# Editing an antibody Fv against a polyhydroxyalkanoic acid system protein

The target was a polyhydroxyalkanoic acid system protein from Gammaproteobacteria: MSQQEQRVATIKISKQHNKPTEEIEELVDDLRNVLEGKYGCSCSRNGDELVIERRGVNGLVKLGDEKVDVDIKLGPMMGMFANQLKPFIEDQLDAHLNED

The starting Fv, numbered sequentially along each chain, was: VH: EVQLVESGGGVVQPGGSLRLSCVASGFTFSESNMNWVRQAPGKGLEWVAFVLVGGDMKYYAESVRGRFTISRDDSKNTVFLQMDSLRPEDTAIYYCAKTDPPKPFDDVMEPMDHWGQGTLVTVSS VL: QSALTQPASVSGSPGQSITISCTGTTSDVEKYDIDSWYQQHPGKAPKAIIFDVSKRLSGISNRFSGSKFGNTASLTISGLQAEDEADYYCAADTIEEAALFGGGTKVTVL

Predicted starting complex, target first:
Amino acid sequence: MSQQEQRVATIKISKQHNKPTEEIEELVDDLRNVLEGKYGCSCSRNGDELVIERRGVNGLVKLGDEKVDVDIKLGPMMGMFANQLKPFIEDQLDAHLNED
Amino acid sequence: EVQLVESGGGVVQPGGSLRLSCVASGFTFSESNMNWVRQAPGKGLEWVAFVLVGGDMKYYAESVRGRFTISRDDSKNTVFLQMDSLRPEDTAIYYCAKTDPPKPFDDVMEPMDHWGQGTLVTVSS
Amino acid sequence: QSALTQPASVSGSPGQSITISCTGTTSDVEKYDIDSWYQQHPGKAPKAIIFDVSKRLSGISNRFSGSKFGNTASLTISGLQAEDEADYYCAADTIEEAALFGGGTKVTVL
Repeated sequence: MSQQEQRVATIKISKQHNKPTEEIEELVDDLRNVLEGKYGCSCSRNGDELVIERRGVNGLVKLGDEKVDVDIKLGPMMGMFANQLKPFIEDQLDAHLNED
Repeated sequence: EVQLVESGGGVVQPGGSLRLSCVASGFTFSESNMNWVRQAPGKGLEWVAFVLVGGDMKYYAESVRGRFTISRDDSKNTVFLQMDSLRPEDTAIYYCAKTDPPKPFDDVMEPMDHWGQGTLVTVSS
Repeated sequence: QSALTQPASVSGSPGQSITISCTGTTSDVEKYDIDSWYQQHPGKAPKAIIFDVSKRLSGISNRFSGSKFGNTASLTISGLQAEDEADYYCAADTIEEAALFGGGTKVTVL
């Protein structure tokens, strides 16, 4: 896959759900474990938002009652990690938010 | 010993095209990110383009977006810059430079640690 | 016109210390992460000397030191020598660019 005019690599995912708060908190824990442990991000919680920061990465996860929205931007030097990070986030959203 | 050798510079009229090449040796080319950086006569350094390991992800300075295309051929240890719709302000020495990829678990940004000697592009009537 | 501001020139006598500043312009939208310095002698390619704010590349004299306070990075050359006469560029990355260079500082050894 080739993109000739990409300014910023972006991970943008929206997934609807009807899960209880306990499942959403497990999703947040799993996301934080990898984002902080493997990718060196600083993750902070502000109400229904998870803020993801590190040099070359700015991200926000909105944790709504009926959907989760992920918006992570990666600068040029971090762009290679988008290929690894996007499937991971998709897998975590699917694992926690898909209907039983 | 790491070496980067640019070629393909020359004199061209406005609106013309040139293709620059940079042949690498002395390191594992396929595991490095590659840059083009230019310097107009008597001016400072300007980053132009960047291609990641694998070649799929490419980034450009706004001043060249839509006119220049960076690419790499790992089998030939070569990075290219295709320059189309050239303008007089594109006149510069063009350098290629390598950058090691960042490690995912630390916050260190790797520098352009090896540079070629550059190739001169002159765009004039 | 770079968003990273350096003095156009700095001079010093042999044996003195000089400092080159590099300041990001104030922008509400983006914070510059100024962390590297490049040296360029006349007619030569640039050479990286400092990265990660204060780490020297291999083979770079300990007379070169880097620091950062707020939105200003500094390169200090102690024990100034004739071969230090060159142009010096700070660099940063942003979310949009792999590298953003300052305008450069010409160092003259008197």

All structures and outcomes here came from computer prediction, with nothing measured at the bench.

## Step 1: light Glu96Pro

The predicted effect of light Glu96Pro was negative, against the starting design as template. This CDR-L3 glutamate had only grazed target Arg7, Val8 and Pro76, and the variant could not be placed reliably. Proline may have constrained the loop unfavorably.

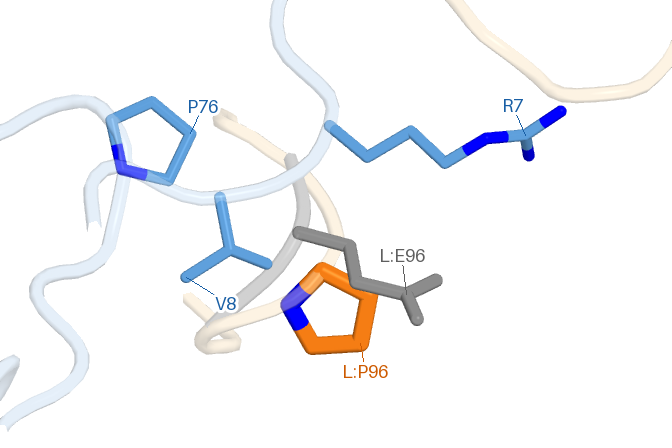
Light Glu96Pro is shown near target Arg7, Val8 and Pro76, with the old side chain gray, the new one orange and target residues blue. Here and below, any dashes link polar atoms that lie close in one sampled model; the text goes by what most predictions agree on, which may be fewer bonds.

## Step 2: heavy Lys58Arg and Phe105Val

Heavy Lys58Arg with Phe105Val was predicted to be harmless, with no gain either. Lys58 had brushed target Gln3 and Gln6, while Phe105 had rested on target Lys38. The variant's pose was uncertain, and the template stayed.

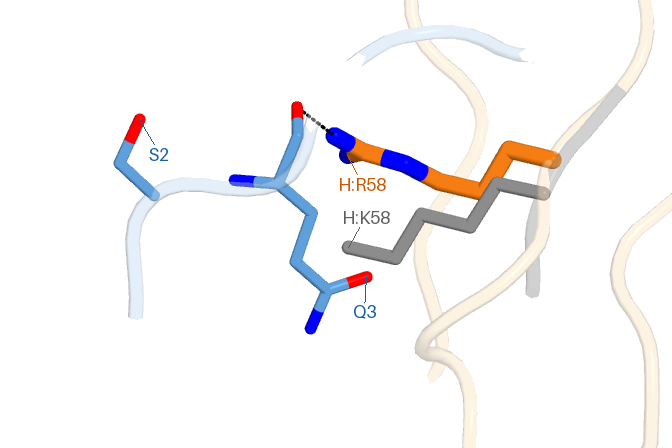
Heavy Lys58Arg is shown with target Ser2 and Gln3.

## Step 3: heavy Tyr59Phe and Asp100Phe

With heavy Tyr59Phe and Asp100Phe, predicted binding was weaker. Tyr59 had lain against target Gln6, Arg7 and Pro76, and Asp100 had hardly reached target Met77. No dependable pose emerged, and either the lost hydroxyl or the new bulk in CDR-H3 could have been responsible.

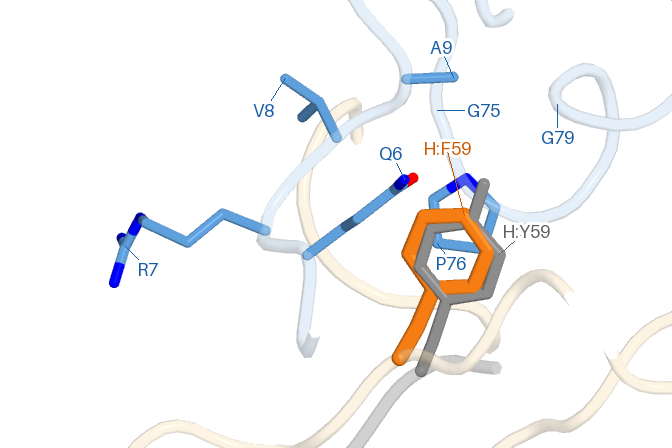
Heavy Tyr59Phe is shown with target Gln6 to Ala9, Gly75 and Pro76.

## Step 4: heavy Met57Tyr

Heavy Met57Tyr was predicted to be helpful and became part of the template. The CDR-H2 methionine had contacted only target Gly79. Tyrosine lay against target Arg7, Val8, Ala9 and Ala82 and hydrogen-bonded to Asn83, so its broad ring and polar tip both seemed useful.

The neighbors changed too. Heavy Lys58 formed a backbone-to-backbone hydrogen bond with target Arg7, and heavy Tyr59 gained hydrogen bonds to the backbone of target Ala9 and Leu74. Arg7 lost its salt bridge to heavy Glu62, but also escaped the like charge of heavy Arg65.

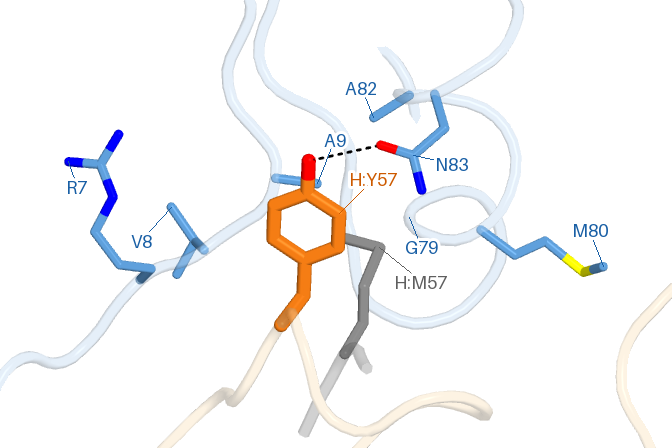
Heavy Met57Tyr is shown with target Arg7 to Ala9, Gly79, Ala82 and Asn83.

## Step 5: heavy Tyr59Phe and Asp107Gln

Heavy Tyr59Phe with Asp107Gln had a negative predicted effect. Tyr59 had contacted target Val8, Gly75 and Pro76 and hydrogen-bonded to the backbone of Ala9, Leu74 and Gly75. Phenylalanine, lacking the hydroxyl, kept only Pro76. Gln107 still touched target Arg54 and bonded to the Gly40 backbone, but gave up the aspartate's salt bridge to Arg54. Either polar loss could have mattered.

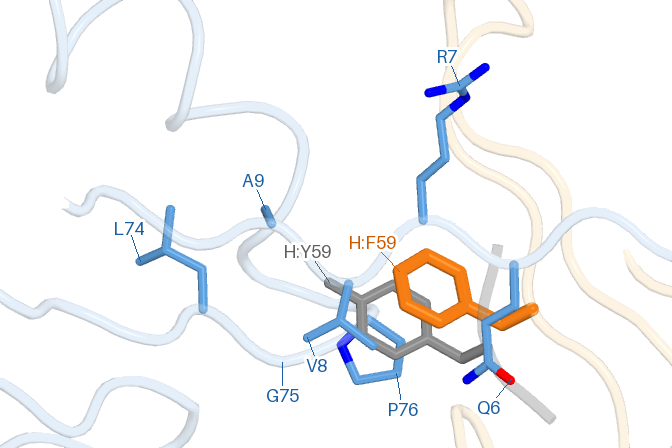
Heavy Tyr59Phe is shown with target Val8, Ala9 and Leu74 to Pro76.

## Step 6: heavy Leu52Tyr and light Ile95Lys

Predicted binding was far weaker after heavy Leu52Tyr and light Ile95Lys. Leu52 had sat against target Gly79 and Met80, and Ile95 against target Gly56 to Asn58 and Lys73 to Gly75. The variant had no trustworthy pose. A larger ring may have crowded the first site, or lysine may have been repelled by target Lys73 at the second.

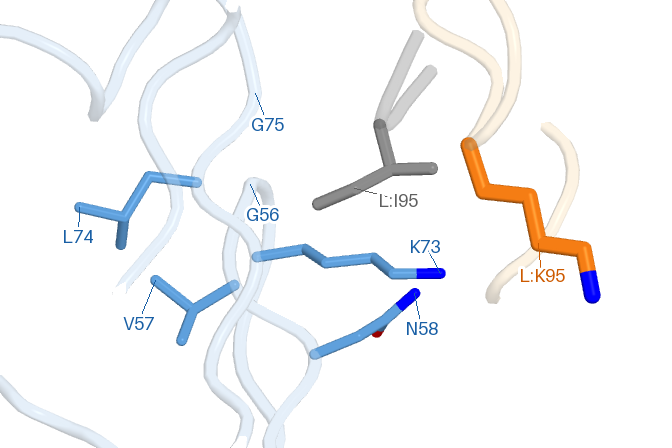
Light Ile95Lys, laid onto the template's pose, is shown with target Gly56 to Asn58 and Lys73 to Gly75.

## Step 7: heavy Tyr59Phe and light Ala98Lys

The pairing of heavy Tyr59Phe and light Ala98Lys was predicted to be very harmful. Both original residues had touched target Pro76, and no reliable complex was found without them. Besides removing the hydrogen-bonding hydroxyl, the pair put a long, charged side chain in place of a small nonpolar one, and their effects could not be separated.

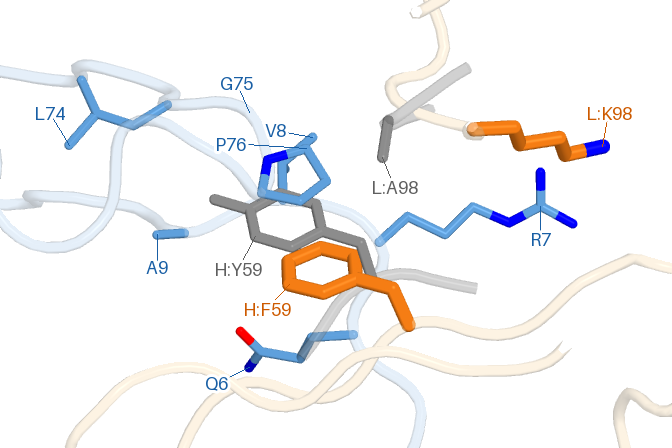
Heavy Tyr59Phe and light Ala98Lys are shown with target Val8, Ala9 and Leu74 to Pro76.

## Step 8: heavy Pro101Ala and light Thr94Val

For heavy Pro101Ala with light Thr94Val, the predicted effect was strongly negative. Pro101 had leaned on target Met80, whereas Thr94 had only skimmed target Pro76. The variant's placement was uncertain, and a change in the shape of either loop was plausible.

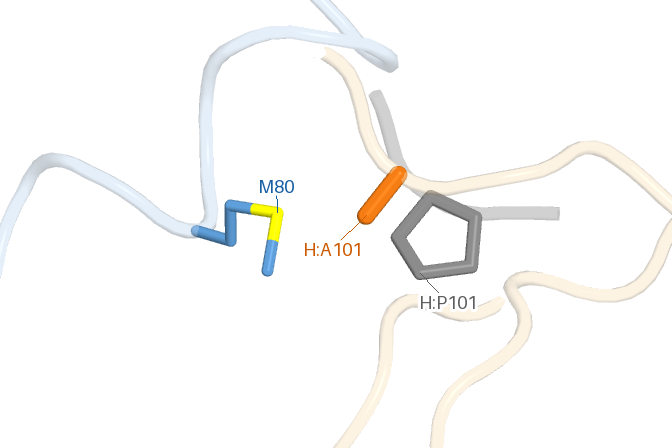
Heavy Pro101Ala is shown with target Met80.

## Step 9: light Ile95Tyr

Light Ile95Tyr alone made predicted binding much weaker. Isoleucine had nestled between target Gly56 to Asn58 and Lys73 to Gly75, and tyrosine yielded no credible pose. Together with the lysine variant, this suggested a site suited to a compact hydrophobic side chain.

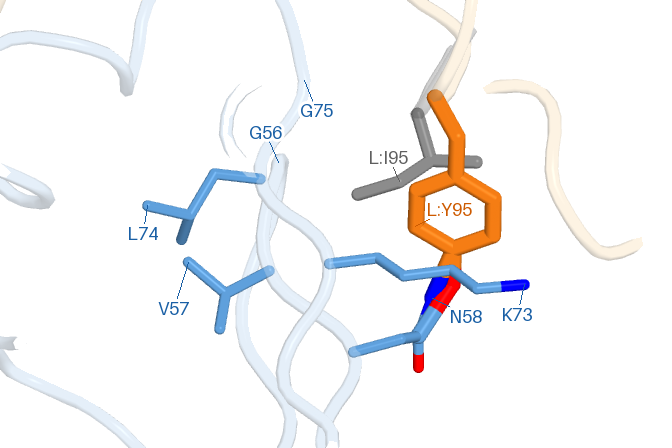
Light Ile95Tyr is shown with target Gly56 to Asn58 and Lys73 to Gly75.

## Step 10: heavy Phe105Tyr

Heavy Phe105Tyr was predicted to be harmless but no help, so the template stood. Both rings merely grazed target Lys38, which apparently left the added hydroxyl little to do.

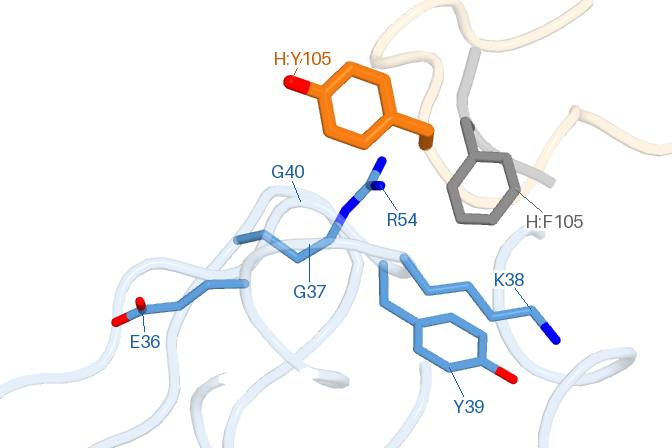
Heavy Phe105Tyr is shown with target Glu36 to Gly40 and Arg54.

## Step 11: heavy Pro104Gly

Predicted binding was stronger with heavy Pro104Gly, and the edit joined the template. Glycine kept only a trace of proline's contact with target Phe81, and heavy Pro102 lost target Met77 and Met80. However, heavy Phe105 now reached target Met78 and Phe81 and hydrogen-bonded through its backbone to Arg54. A more flexible CDR-H3 probably let this neighbor settle against the hydrophobic surface.

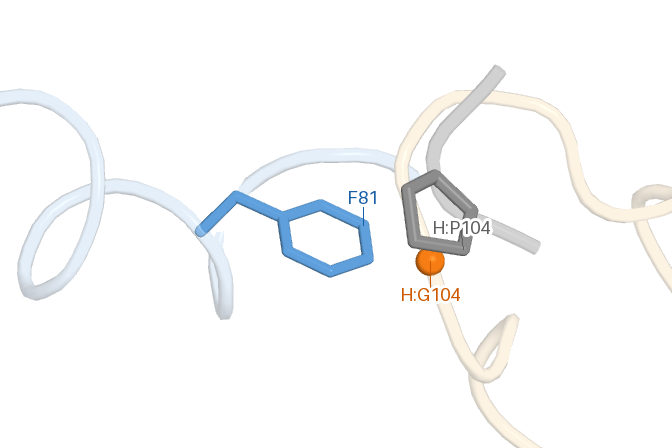
Heavy Pro104Gly is shown with target Phe81.

## Step 12: heavy Tyr59Met and light Thr94Leu

Combining heavy Tyr59Met and light Thr94Leu was predicted to be very harmful, and left the pose unresolved. Methionine could not reproduce tyrosine's hydrogen bonds to the target backbone. Thr94 had been marginally in touch with target Gly75 and Pro76, so the bulkier leucine may also have contributed.

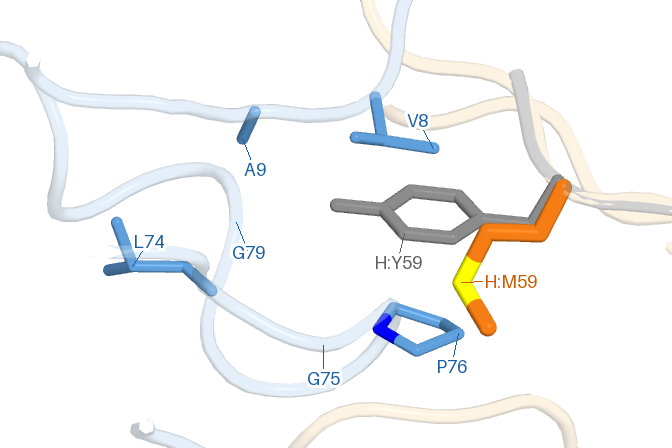
Heavy Tyr59Met, laid onto the template's pose, is shown with target Val8, Ala9 and Leu74 to Pro76.

## Step 13: heavy Phe105Tyr

On the template containing Gly104, heavy Phe105Tyr had a neutral predicted effect and was not kept. Phenylalanine had contacted target Tyr39, Met78 and Phe81. Tyrosine instead lay along target Lys38 to Gly40 and hydrogen-bonded to the Lys38 backbone, in what looked like an even trade. The backbone bond to target Arg54 survived.

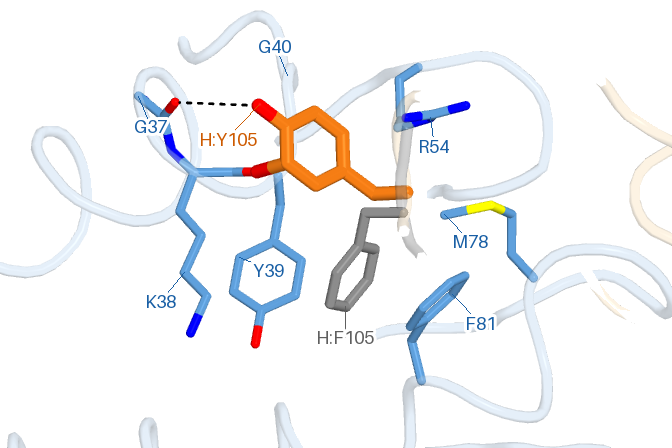
Heavy Phe105Tyr is shown with target Lys38 to Gly40, Arg54, Met78 and Phe81.

## Step 14: heavy Tyr57Trp and Pro102Leu

Heavy Tyr57Trp with Pro102Leu weakened predicted binding. Trp57 kept target Val8 and Ala9 and added Arg7, while Leu102 kept target Phe81 and added Met77. These extra contacts did not explain the decline.

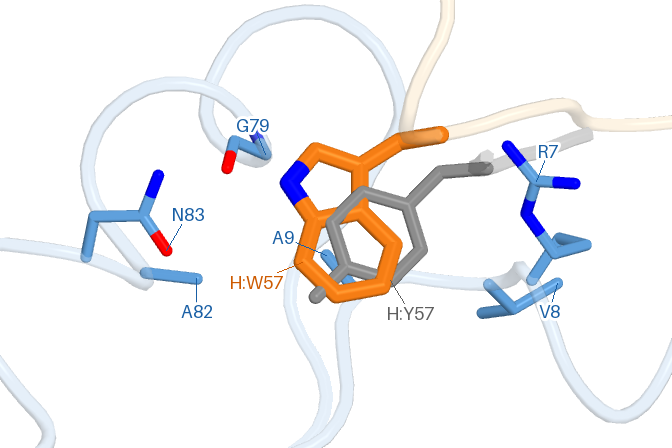
Heavy Tyr57Trp is shown with target Arg7 to Ala9, Ala82 and Asn83.

## Step 15: heavy Pro101Trp

The predicted effect of heavy Pro101Trp was sharply negative. Tryptophan retained the contact with target Met80 and also reached Phe81. Since no contact was lost there, the likelier cost was crowding or the loss of proline's hold on the loop.

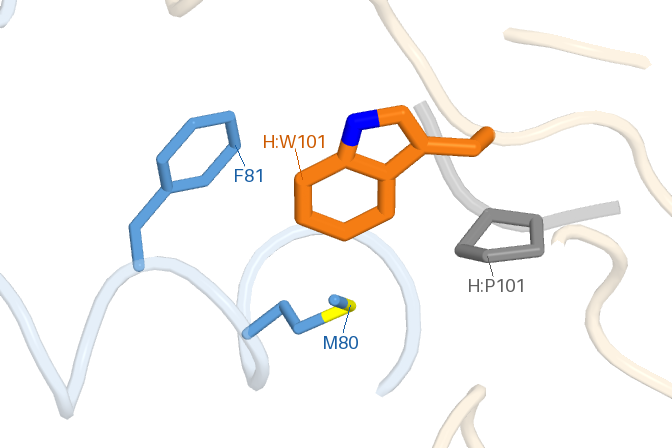
Heavy Pro101Trp is shown with target Met80 and Phe81.

## Step 16: heavy Pro101Lys

Heavy Pro101Lys was predicted to be harmful. Lysine still touched target Met80, heavy Pro102 regained that residue, and light Glu96 formed a salt bridge with target Lys73. Small, aromatic and charged replacements had all been in poorer designs, suggesting that proline's backbone restraint mattered more than the Met80 contact itself.

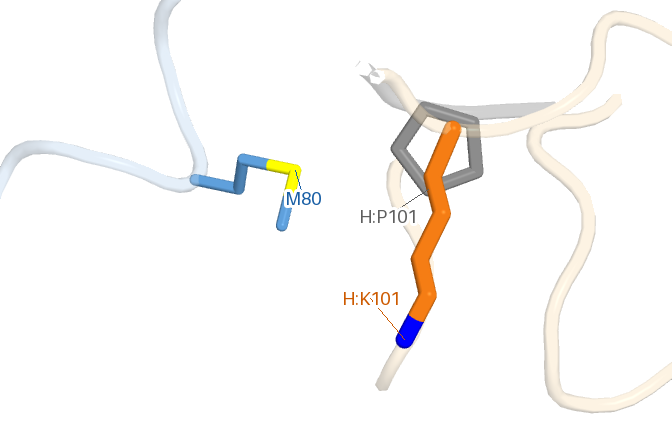
Heavy Pro101Lys is shown with target Met80.

## Step 17: heavy Phe105Pro and Asp106Leu

Heavy Phe105Pro with Asp106Leu had a positive predicted effect, and both entered the template. Pro105 lost target Met78 but kept Tyr39, Phe81 and the backbone bond to Arg54. Asp106 had made no lasting contact, whereas leucine lay against target Lys38 and Tyr39. Heavy Tyr57 also recovered its hydrogen bond to target Asn83. Proline may have steadied the loop while leucine added nonpolar contact, though neither edit was tested alone.

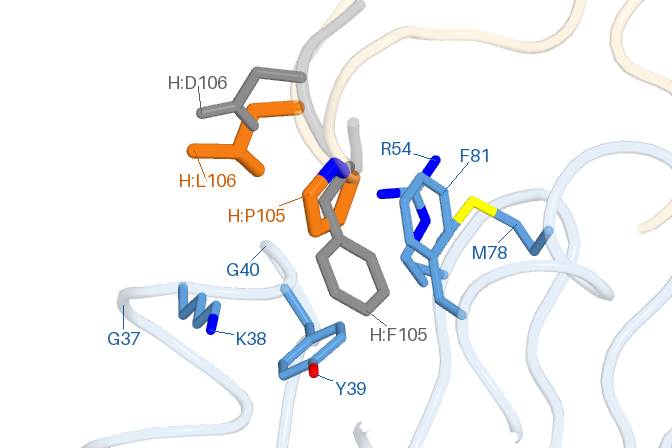
Heavy Phe105Pro and Asp106Leu are shown with target Lys38, Tyr39, Arg54, Met78 and Phe81.

## Step 18: heavy Tyr59Gly

With heavy Tyr59Gly, predicted binding was far weaker, and the complex could not be modelled with confidence. The edit removed both the ring against target Val8, Gly75 and Pro76 and the hydroxyl available to the target backbone. As a lone edit, it was the clearest evidence that Tyr59 mattered.

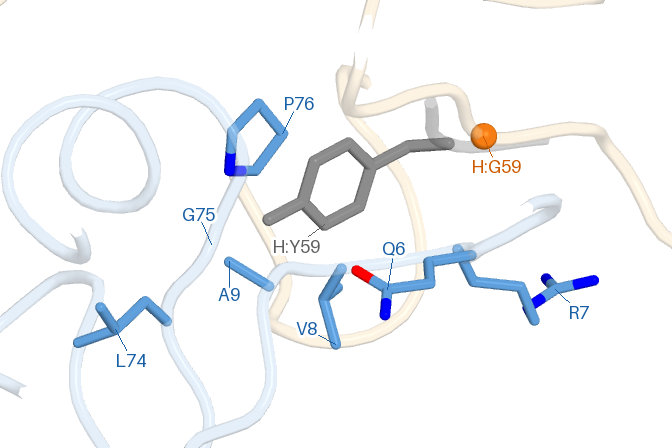
Heavy Tyr59Gly is shown with target Val8, Ala9 and Leu74 to Pro76.

## The final design and what this target wants

The best design was the template from step 17, carrying heavy Met57Tyr, Pro104Gly, Phe105Pro and Asp106Leu. Its predicted binding was far stronger than the start's, and its interface was confidently modelled.

Its sequence was: VH: EVQLVESGGGVVQPGGSLRLSCVASGFTFSESNMNWVRQAPGKGLEWVAFVLVGGDYKYYAESVRGRFTISRDDSKNTVFLQMDSLRPEDTAIYYCAKTDPPKGPLDVMEPMDHWGQGTLVTVSS VL: QSALTQPASVSGSPGQSITISCTGTTSDVEKYDIDSWYQQHPGKAPKAIIFDVSKRLSGISNRFSGSKFGNTASLTISGLQAEDEADYYCAADTIEEAALFGGGTKVTVL

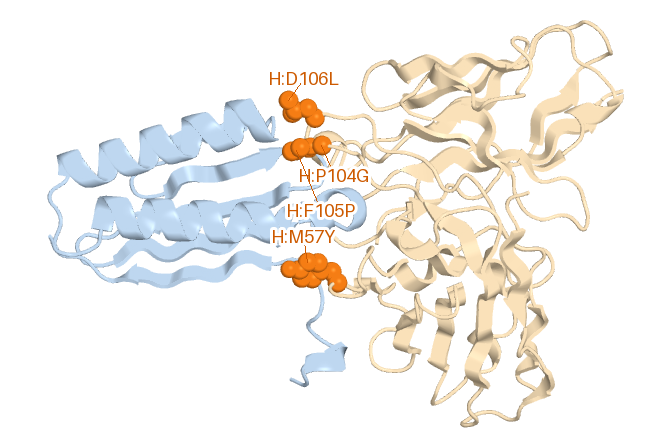
The final complex is shown with the target pale blue, the binder pale orange and side chains that differ from the start as orange spheres.

In CDR-H2, the predictions favored tyrosine at heavy 57 and 59, offering rings to the surface around target Val8 and Pro76 and hydrogen bonds to Asn83 and exposed backbone. In CDR-H3, they favored proline at heavy 101 beside target Met80, flexible glycine at 104, and the nonpolar Pro105 and Leu106 pair over target Lys38, Tyr39 and Phe81. Light 95 was best left as a compact, hydrophobic isoleucine.

Heavy Leu52 and light Ala98 supplied further nonpolar contact, but were only changed alongside other edits. Light Asp35 and Asp93 formed salt bridges with target Arg55 and were never varied.

The predictions argued against replacing heavy Tyr59 or Pro101, putting proline at light 96, or adding bulk at light 95. Extra contacts alone were a poor guide, since several designs gained them and still had weaker predicted binding.